# Nanobody variants against small ribosomal subunit protein uS10

Target, small ribosomal subunit protein uS10: MQNQRIRIRLKAFDHRLIDQATAEIVETAKRTGAQVRGPIPLPTRKERFTVLISPHVNKDARDQYEIRTHLRLVDIVEPTEKTVDALMRLDLAAGVDVQISLG

Starting nanobody, numbered sequentially along the chain: EVQLVESGGGVVQPGGSLRLSCAASGFTVNDAGLKWYRQAAGIERELIASIKISGTIHYVDSVKGRFTISRDNSENTMYLQMNSLRAEDTGLYYCAAVVSRLDGLIIWFKGYWGQGTLVTVSS

Predicted structure:
């Protein structure tokens, strides 16, 4: 039987929230008897955009804004039956997006 | 599309009561982690009450015993009953939901916010 891995990708604009959520996920997985690899901080994603503030803004001026997205990767190796159930019941902060790959 | 719309805010005297509503669309309230946040002027938005998918409820100490969070799946709405209101309860109240979705073999959680409803406690 092939070992099943659960891969968890976290992203957030606030690094404090993502670190808290990551720690909670790791602790939860360990309590269910699974092995955890990571967390691995991934390169921060930067998205830039230009905003036109006024129709009379001079033609060579631009306002640029940068949004930084923090990323973390956690792998759960040898998850137990309880591992998936516990992950589904996590109380995650609203500022953290989490993607869990079951296969 | 997920949307959260708060209502029920207003002006009330100290000791009074208000009931906030958070109407949800795009997901079922029993399938999401539901939260109320409060933001007073000059202060960061703070979590004040939450209800997990399981039904487990948490309150911060400053509102415990005075506020009650609930959900109604038939109306797809979350509520915050606020009693014994104080001046320090004044602020913008936001509902939020952490929604999970299954797409093939991927489960993902995403947070959504309402627009906020203003509560003012003053004589």
């Amino acid at each position: 039987m092939q070992n099943q891995r659960i891969r968890i990708r976290l992203k957030a604009f606030d690094h404090r929230l993502i670190d808290q959520a990551t720690a909670e996920i790791v602790e939860t997985a360990k309590r269910t008897g699974a092995q955890v690899r990571g967390p691995i901080p991934l390169p921060t994603r930067k998205e830039r955009f230009t905003v036109l503030i006024s129709p009379h803004v001079n033609k060579d001026a631009r306002d640029q804004y940068e949004i930084r997205t923090h990323l973390r990767l956690v792998d759960i190796v040898e998850p137990t039956e309880k591992t998936v159930d516990a992950l589904m019941r996590l109380d995650l902060a609203a500022g953290v997006d989490v993607q869990i790959s079951l296969g | 599309e997920v949307q959260l719309v708060e209502s029920g805010g207003g002006v009330v005297q100290p000791g009074g009561s208000l009931r906030l509503s958070c109407a949800a669309s795009g997901f079922t309230v029993n399938d999401a982690g539901l939260k109320w946040y409060r933001q007073a002027a000059g202060i960061e938005r703070e979590l004040i009450a939450s209800i997990k998918i399981s039904g487990t409820i948490h309150y911060v100490d400053s509102v415990k015993g005075r506020f009650t969070i609930s959900r109604d799946n038939s109306e797809n709405t979350m509520y915050l009953q606020m009693n014994s209101l104080r001046a320090e309860d004044t602020g913008l109240y936001y509902c939020a939901a952490v929604v999970s979705r299954l797409d093939g073999l991927i489960i993902w959680f995403k947070g959504y916010w309402g627009q906020g409803t203003l509560v003012t406690v003053s004589s």

All structures and binding outcomes here were computed, and none was measured in an assay.

## I106F

Replacing Ile106 in the nanobody's CDR3 with phenylalanine reduced predicted binding. The edit traded a branched aliphatic side chain for an aromatic ring, but neither design could be placed reliably on the target, so contacts offered no explanation. The starting design remained the current lead.

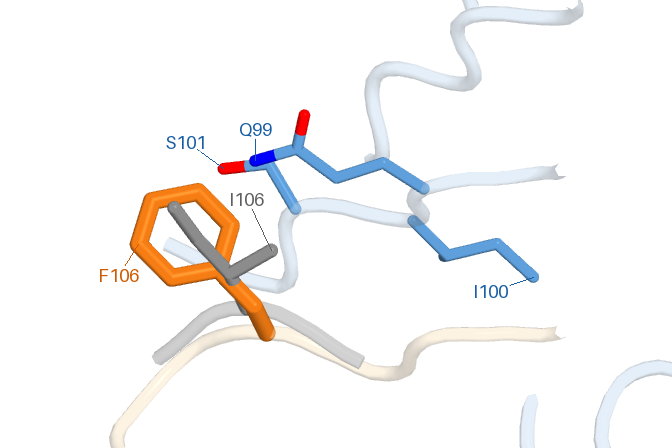
The I106F edit, with the old side chain in gray, the new one in orange and target Gln99, Ile100 and Ser101 in blue. Only one of the repeated predictions is pictured each time, with dashes for its possible hydrogen bonds; the description keeps to bonds found in a majority of the models.

## K35R

K35R, in CDR1, was disfavored by the calculation and was not kept. The binding mode stayed uncertain. Since arginine preserves the positive charge, the size or shape of the side chain may have mattered too.

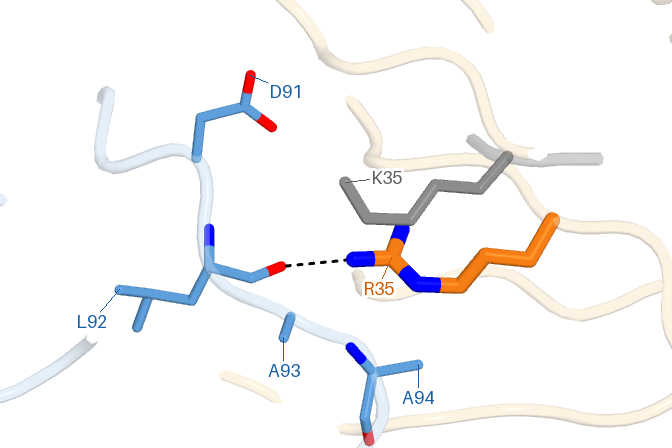
K35R with target Asp91, Leu92, Ala93 and Ala94.

## S100T, L105Y, I106T and I107V

Together, the CDR3 edits S100T, L105Y, I106T and I107V were predicted to weaken binding. They enlarged positions 100 and 105 and shortened both isoleucines. Without a dependable model of the complex, no single edit could be blamed, and the set was dropped.

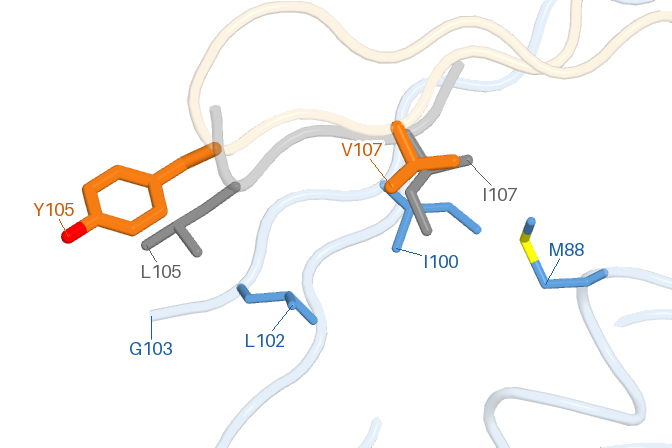
I107V and L105Y with target Met88, Ile100, Leu102 and Gly103.

## W108F

With W108F in CDR3, predicted binding was essentially unchanged. A smaller aromatic ring left the nanobody's placement as unsettled as before, and the starting design stayed the current lead.

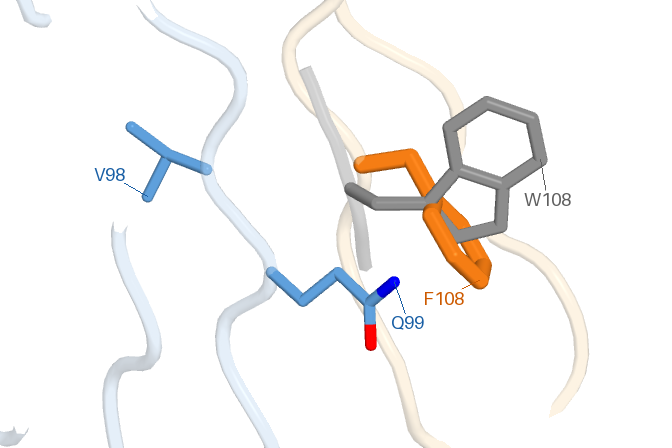
W108F beside target Val98 and Gln99.

## K35Y

K35Y was predicted to be harmful and was set aside. It replaced a flexible, charged CDR1 side chain with a neutral ring, though there were no trustworthy contacts to show which difference mattered.

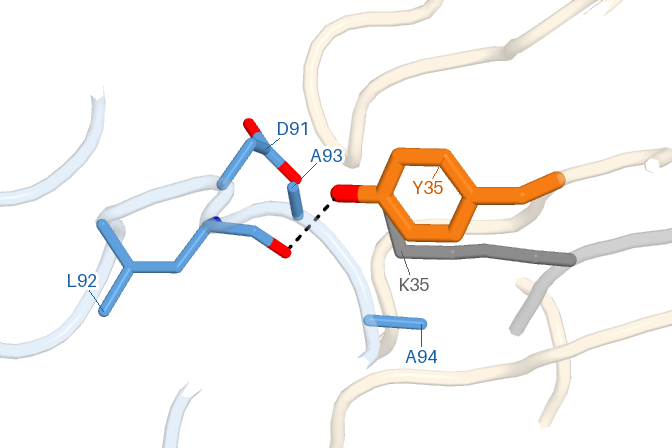
K35Y with target residues Asp91 through Ala94.

## V98L

V98L, near the start of CDR3, was expected to reduce affinity. Leucine is longer than valine and branches farther from the backbone, but the unresolved complex left the cause open. The nanobody kept Val98.

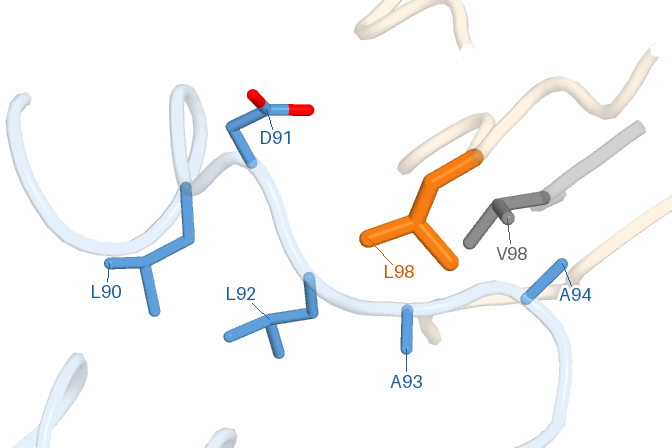
V98L with target residues Leu90 through Ala94.

## W108T

W108T improved predicted binding, and this variant became the current lead. The nanobody now took a well-defined position, with Thr108 resting against target Gln99. Threonine is small, polar and suited to an extended backbone, so it may have fitted beside the glutamine better than either tryptophan or phenylalanine.

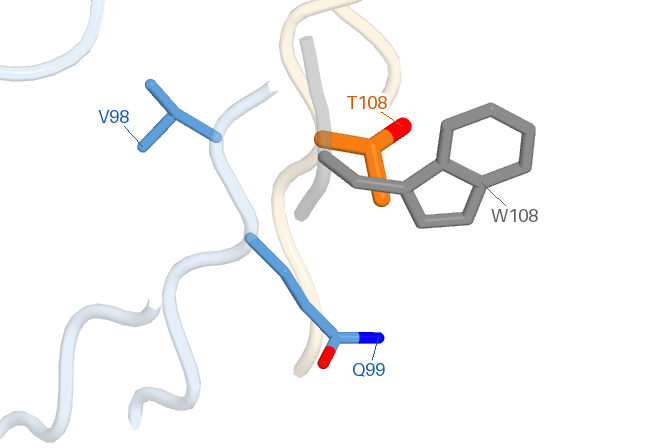
W108T beside target Val98 and Gln99.

## K35W, L105W, I107M and T108L

The combination of K35W, L105W, I107M and T108L was strongly disfavored by the calculation and was discarded. In the current lead, Lys35 formed a salt bridge with target Asp91 and lay against Ala93. Nanobody Leu105 and Ile107 made backbone hydrogen bonds with target Leu102 and Ile100, respectively, and Thr108 met target Gln99. The variant had no reliable placement. Tryptophan cannot form the salt bridge, which was one plausible cost among several.

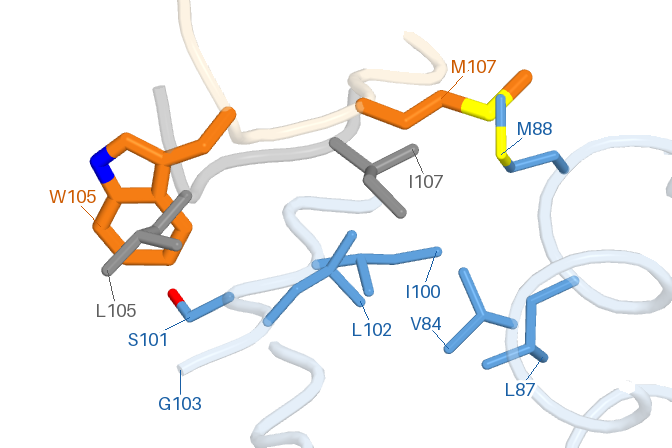
I107M and L105W with target residues including Met88, Ile100 and Leu102.

## L105H

L105H, in CDR3, was predicted to be harmless but brought no clear gain, so Leu105 stayed. Histidine kept the same hydrogen bond to target Leu102. That bond joined main-chain atoms on both sides, which probably explained the tolerance for a more polar side chain.

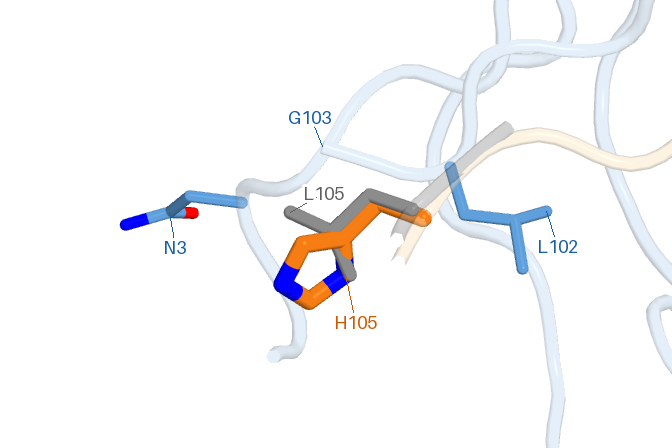
L105H with target Asn3, Leu102 and Gly103.

## S100A, L105M, I107L and G111Q

S100A, L105M, I107L and G111Q, all in CDR3, sharply reduced predicted binding and were not carried forward. Beforehand, Ser100 grazed target Met88, Leu105 paired with target Leu102, and the Gly111 backbone hydrogen-bonded to target Asp97. Ile107 nestled against target Met88, Ile100 and Leu102. Afterward, no contacts could be assigned with confidence. A poorer fit to that hydrophobic patch was possible, but the edits were not separated.

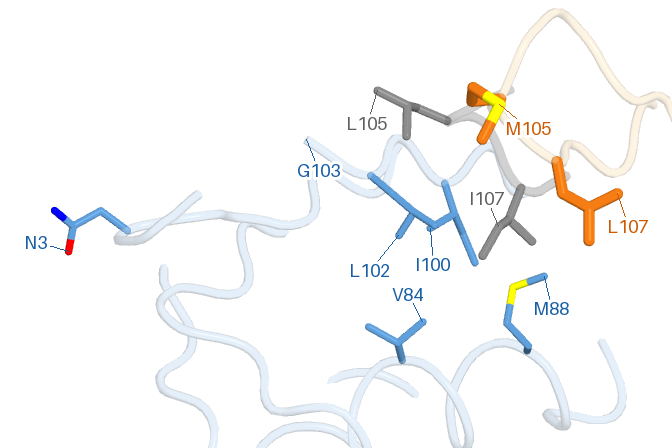
I107L and L105M with target residues including Val84, Met88, Ile100 and Leu102.

## I53F, V98D, S100G and L102I

I53F in CDR2, with V98D, S100G and L102I in CDR3, was predicted to weaken binding greatly, and the current lead stood. Ile53 had made no lasting contact, while nanobody Ser100 and Leu102 only brushed target Met88 and Leu102. Nanobody Val98 had sat against target Ala94, so an aspartate there may have put a charge in nonpolar surroundings. The variant's placement was too uncertain to check this.

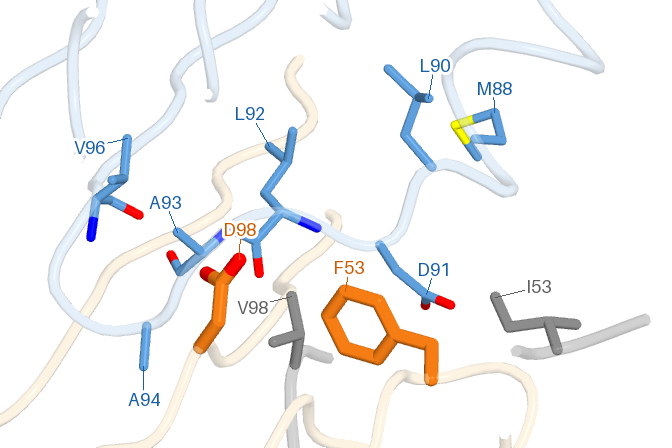
V98D and I53F with target residues including Met88, Asp91 and Ala94.

## S50L

S50L, in CDR2, was disfavored by the calculation and was dropped. Ser50 had no persistent contact with the target, yet the leucine variant lost its defined binding mode. The contacts did not explain this result.

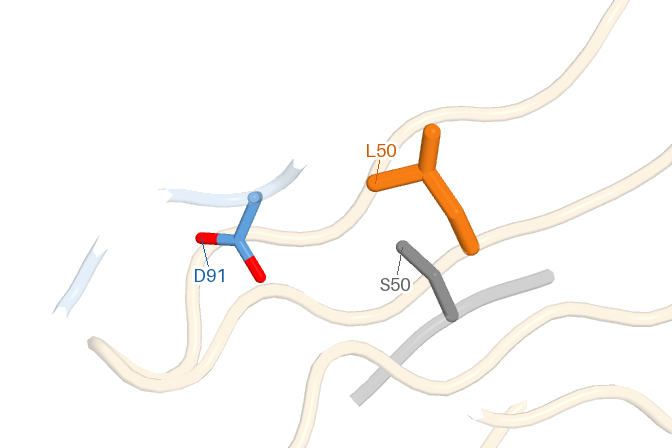
S50L with target Asp91.

## I107V

I107V alone was expected to reduce affinity substantially, so Ile107 was retained. Besides its backbone bond to target Ile100, the isoleucine had fitted against target Met88, Ile100 and Leu102. With valine, only one carbon smaller, the complex was no longer well defined. This suggested that the hydrophobic patch needed the full reach of isoleucine.

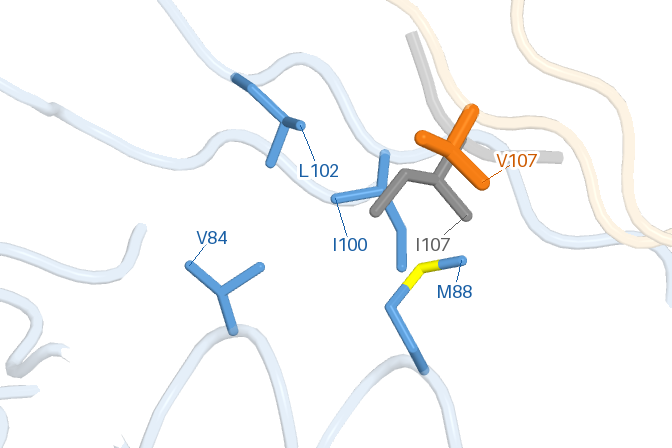
I107V with target Val84, Met88, Ile100 and Leu102.

## F109L

F109L, in CDR3, was predicted to strengthen binding, and the variant became the current lead. Phe109 had contacted target Met88, Leu92, Val98 and Ile100. Leucine kept the last two and the backbone bond to target Val98, while exchanging Met88 and Leu92 for Leu90. A smaller, still hydrophobic side chain may have settled more easily into this nonpolar surface, given the loop sequence at the time.

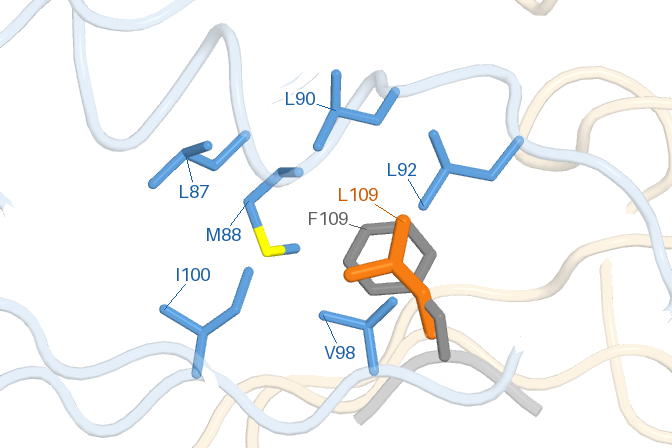
F109L with target Leu87, Met88, Leu90, Leu92, Val98 and Ile100.

## V98F, S100N, L109F and G111P

V98F, S100N, L109F and G111P were jointly predicted to be very harmful and were not kept. In the current lead, nanobody Val98 met target Ala94, Ser100 hydrogen-bonded to the target Met88 backbone, and Leu109 occupied the nonpolar surface. Gly111 lightly touched target Ala94 and Asp97. The variant could not be positioned reliably. Crowding by Phe98 or backbone restriction by Pro111 could have contributed, though neither was tested alone.

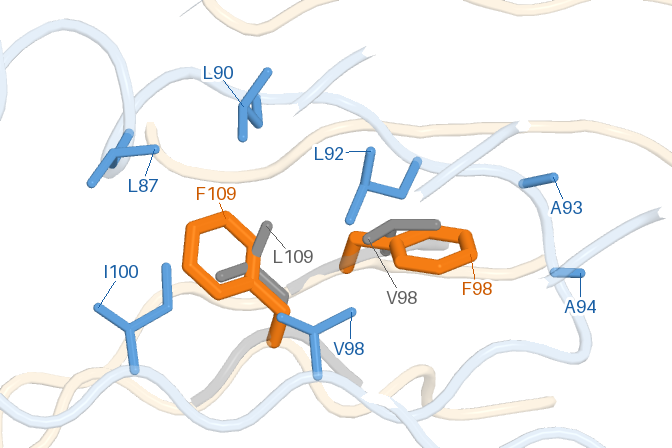
L109F and V98F with target residues including Leu90, Leu92, Ala94 and Ile100.

## I53R, S100V, L109F and G111T

I53R, S100V, L109F and G111T greatly improved predicted binding, and all four were carried into the current lead. Ile53 had leaned on target Arg89, whereas Arg53 hydrogen-bonded to the backbone of target Met88. Val100 gave up serine's bond to that same residue and only skimmed it.

Phe109 kept leucine's contacts and added target Leu92. In place of glycine's glancing contacts, Thr111 lay against target Ala94 and Gly95, hydrogen-bonded to the Gly95 backbone, and used its own backbone to bond to target Asp97. The gain plausibly came from fuller packing and hydrogen bonding along this target loop, but it could be credited only to the set.

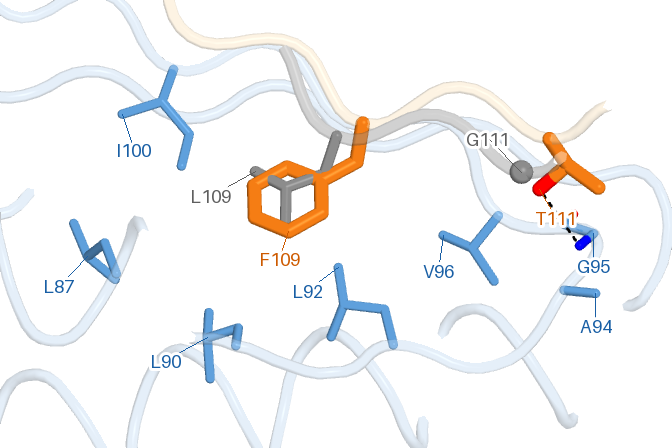
L109F and G111T with target residues including Leu90, Leu92, Ala94 and Gly95.

## N30S, K35Y, V98E and F109Y

N30S, K35Y, V98E and F109Y were heavily disfavored by the calculation, leaving the current lead in place. CDR1 position 30 had no stable target contact in either form. Tyr35 still touched target Ala94 but lost Ala93 and the salt bridge to Asp91. Glu98 met the hydrophobic target Leu92 instead of Ala94. Tyr109 hydrogen-bonded to the backbones of target Leu87 and Met88 and kept Leu92 and Val98, but lost Leu90 and Ile100.

Elsewhere, nanobody Ser54 gained a hydrogen bond to target Asp91. However, the Glu44 salt bridge to target Arg16 disappeared, as did the packing of Leu105 and Ile106 against target Leu102 and Ser101. The new hydrogen bonds apparently did not repay the lost charge pairing and nonpolar contact.

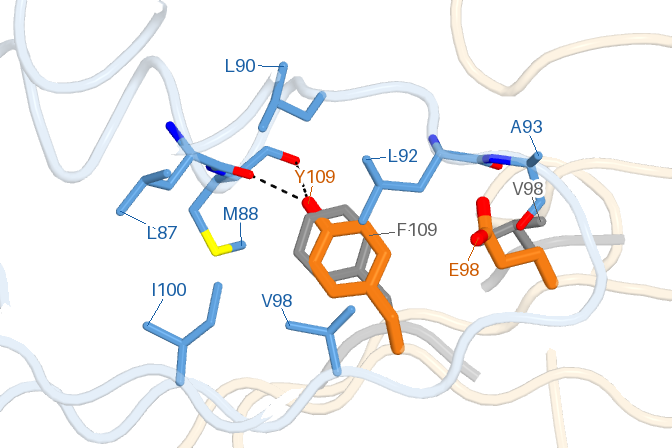
F109Y and V98E with target residues including Leu87, Met88, Leu90 and Leu92.

## T111Y

T111Y was predicted to weaken binding severely and was rejected. Threonine had fitted against target Ala94 and Gly95, with hydrogen bonds to Gly95 and Asp97, whereas the tyrosine variant had no dependable placement. The ring was probably too large for a position so close to the target backbone.

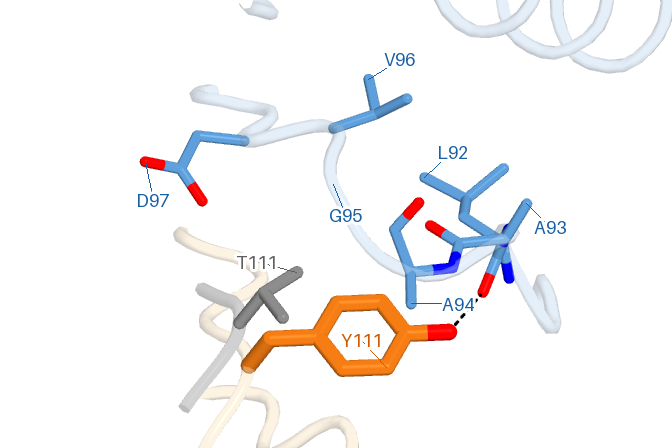
T111Y with target residues Leu92 through Asp97.

## The design with I53R, S100V, W108T and G111T

The best design overall differed from the start by these four edits, with position 109 back at phenylalanine. Its predicted binding was far stronger than that of the start, and its interface was modelled with confidence.

Final sequence: EVQLVESGGGVVQPGGSLRLSCAASGFTVNDAGLKWYRQAAGIERELIASIKRSGTIHYVDSVKGRFTISRDNSENTMYLQMNSLRAEDTGLYYCAAVVVRLDGLIITFKTYWGQGTLVTVSS

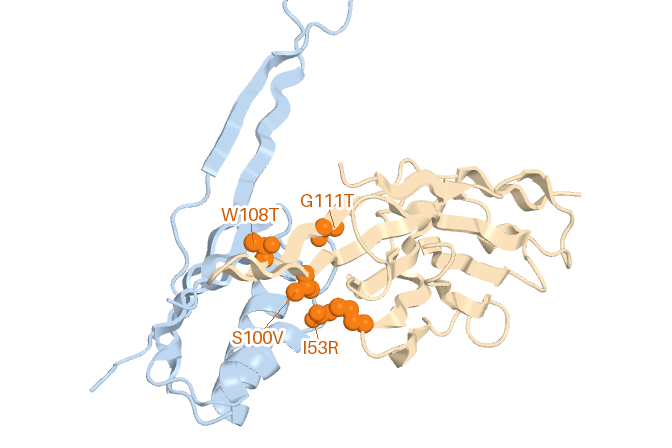
The whole final complex, with the target in pale blue, the nanobody in pale orange and side chains that differ from the start as orange spheres.

## What the predictions favored against uS10

The predictions favored a CDR3 running along the target's last strand, with the backbones of Leu105, Ile107 and Phe109 bonded to target Leu102, Ile100 and Val98, and Ile106 lying on target Gln99 and Ser101. Position 107 called for the hydrophobic reach of isoleucine. Position 109 suited a nonpolar side chain: leucine was preferred in the direct comparison, although the best design carried phenylalanine. Threonine was favored over aromatic rings at 108, while 105 tolerated histidine.

Along the preceding target loop, the favored arrangement paired Lys35 with target Asp91, with Lys52 alongside. Nanobody Tyr37, Val98, Thr111 and Trp113 surrounded target Ala94, and compact side chains suited 98 and 111. Arg53 bonded to the target Met88 backbone and Glu44 paired with target Arg16, though neither contribution was isolated.

Single edits argued against shortening Ile107, replacing Lys35 with arginine or tyrosine, and placing leucine at 50 or 98, phenylalanine at 106 or tyrosine at 111. Acidic residues at 98 and tyrosine at 109 also looked unfavorable, but only on the evidence of combined edits.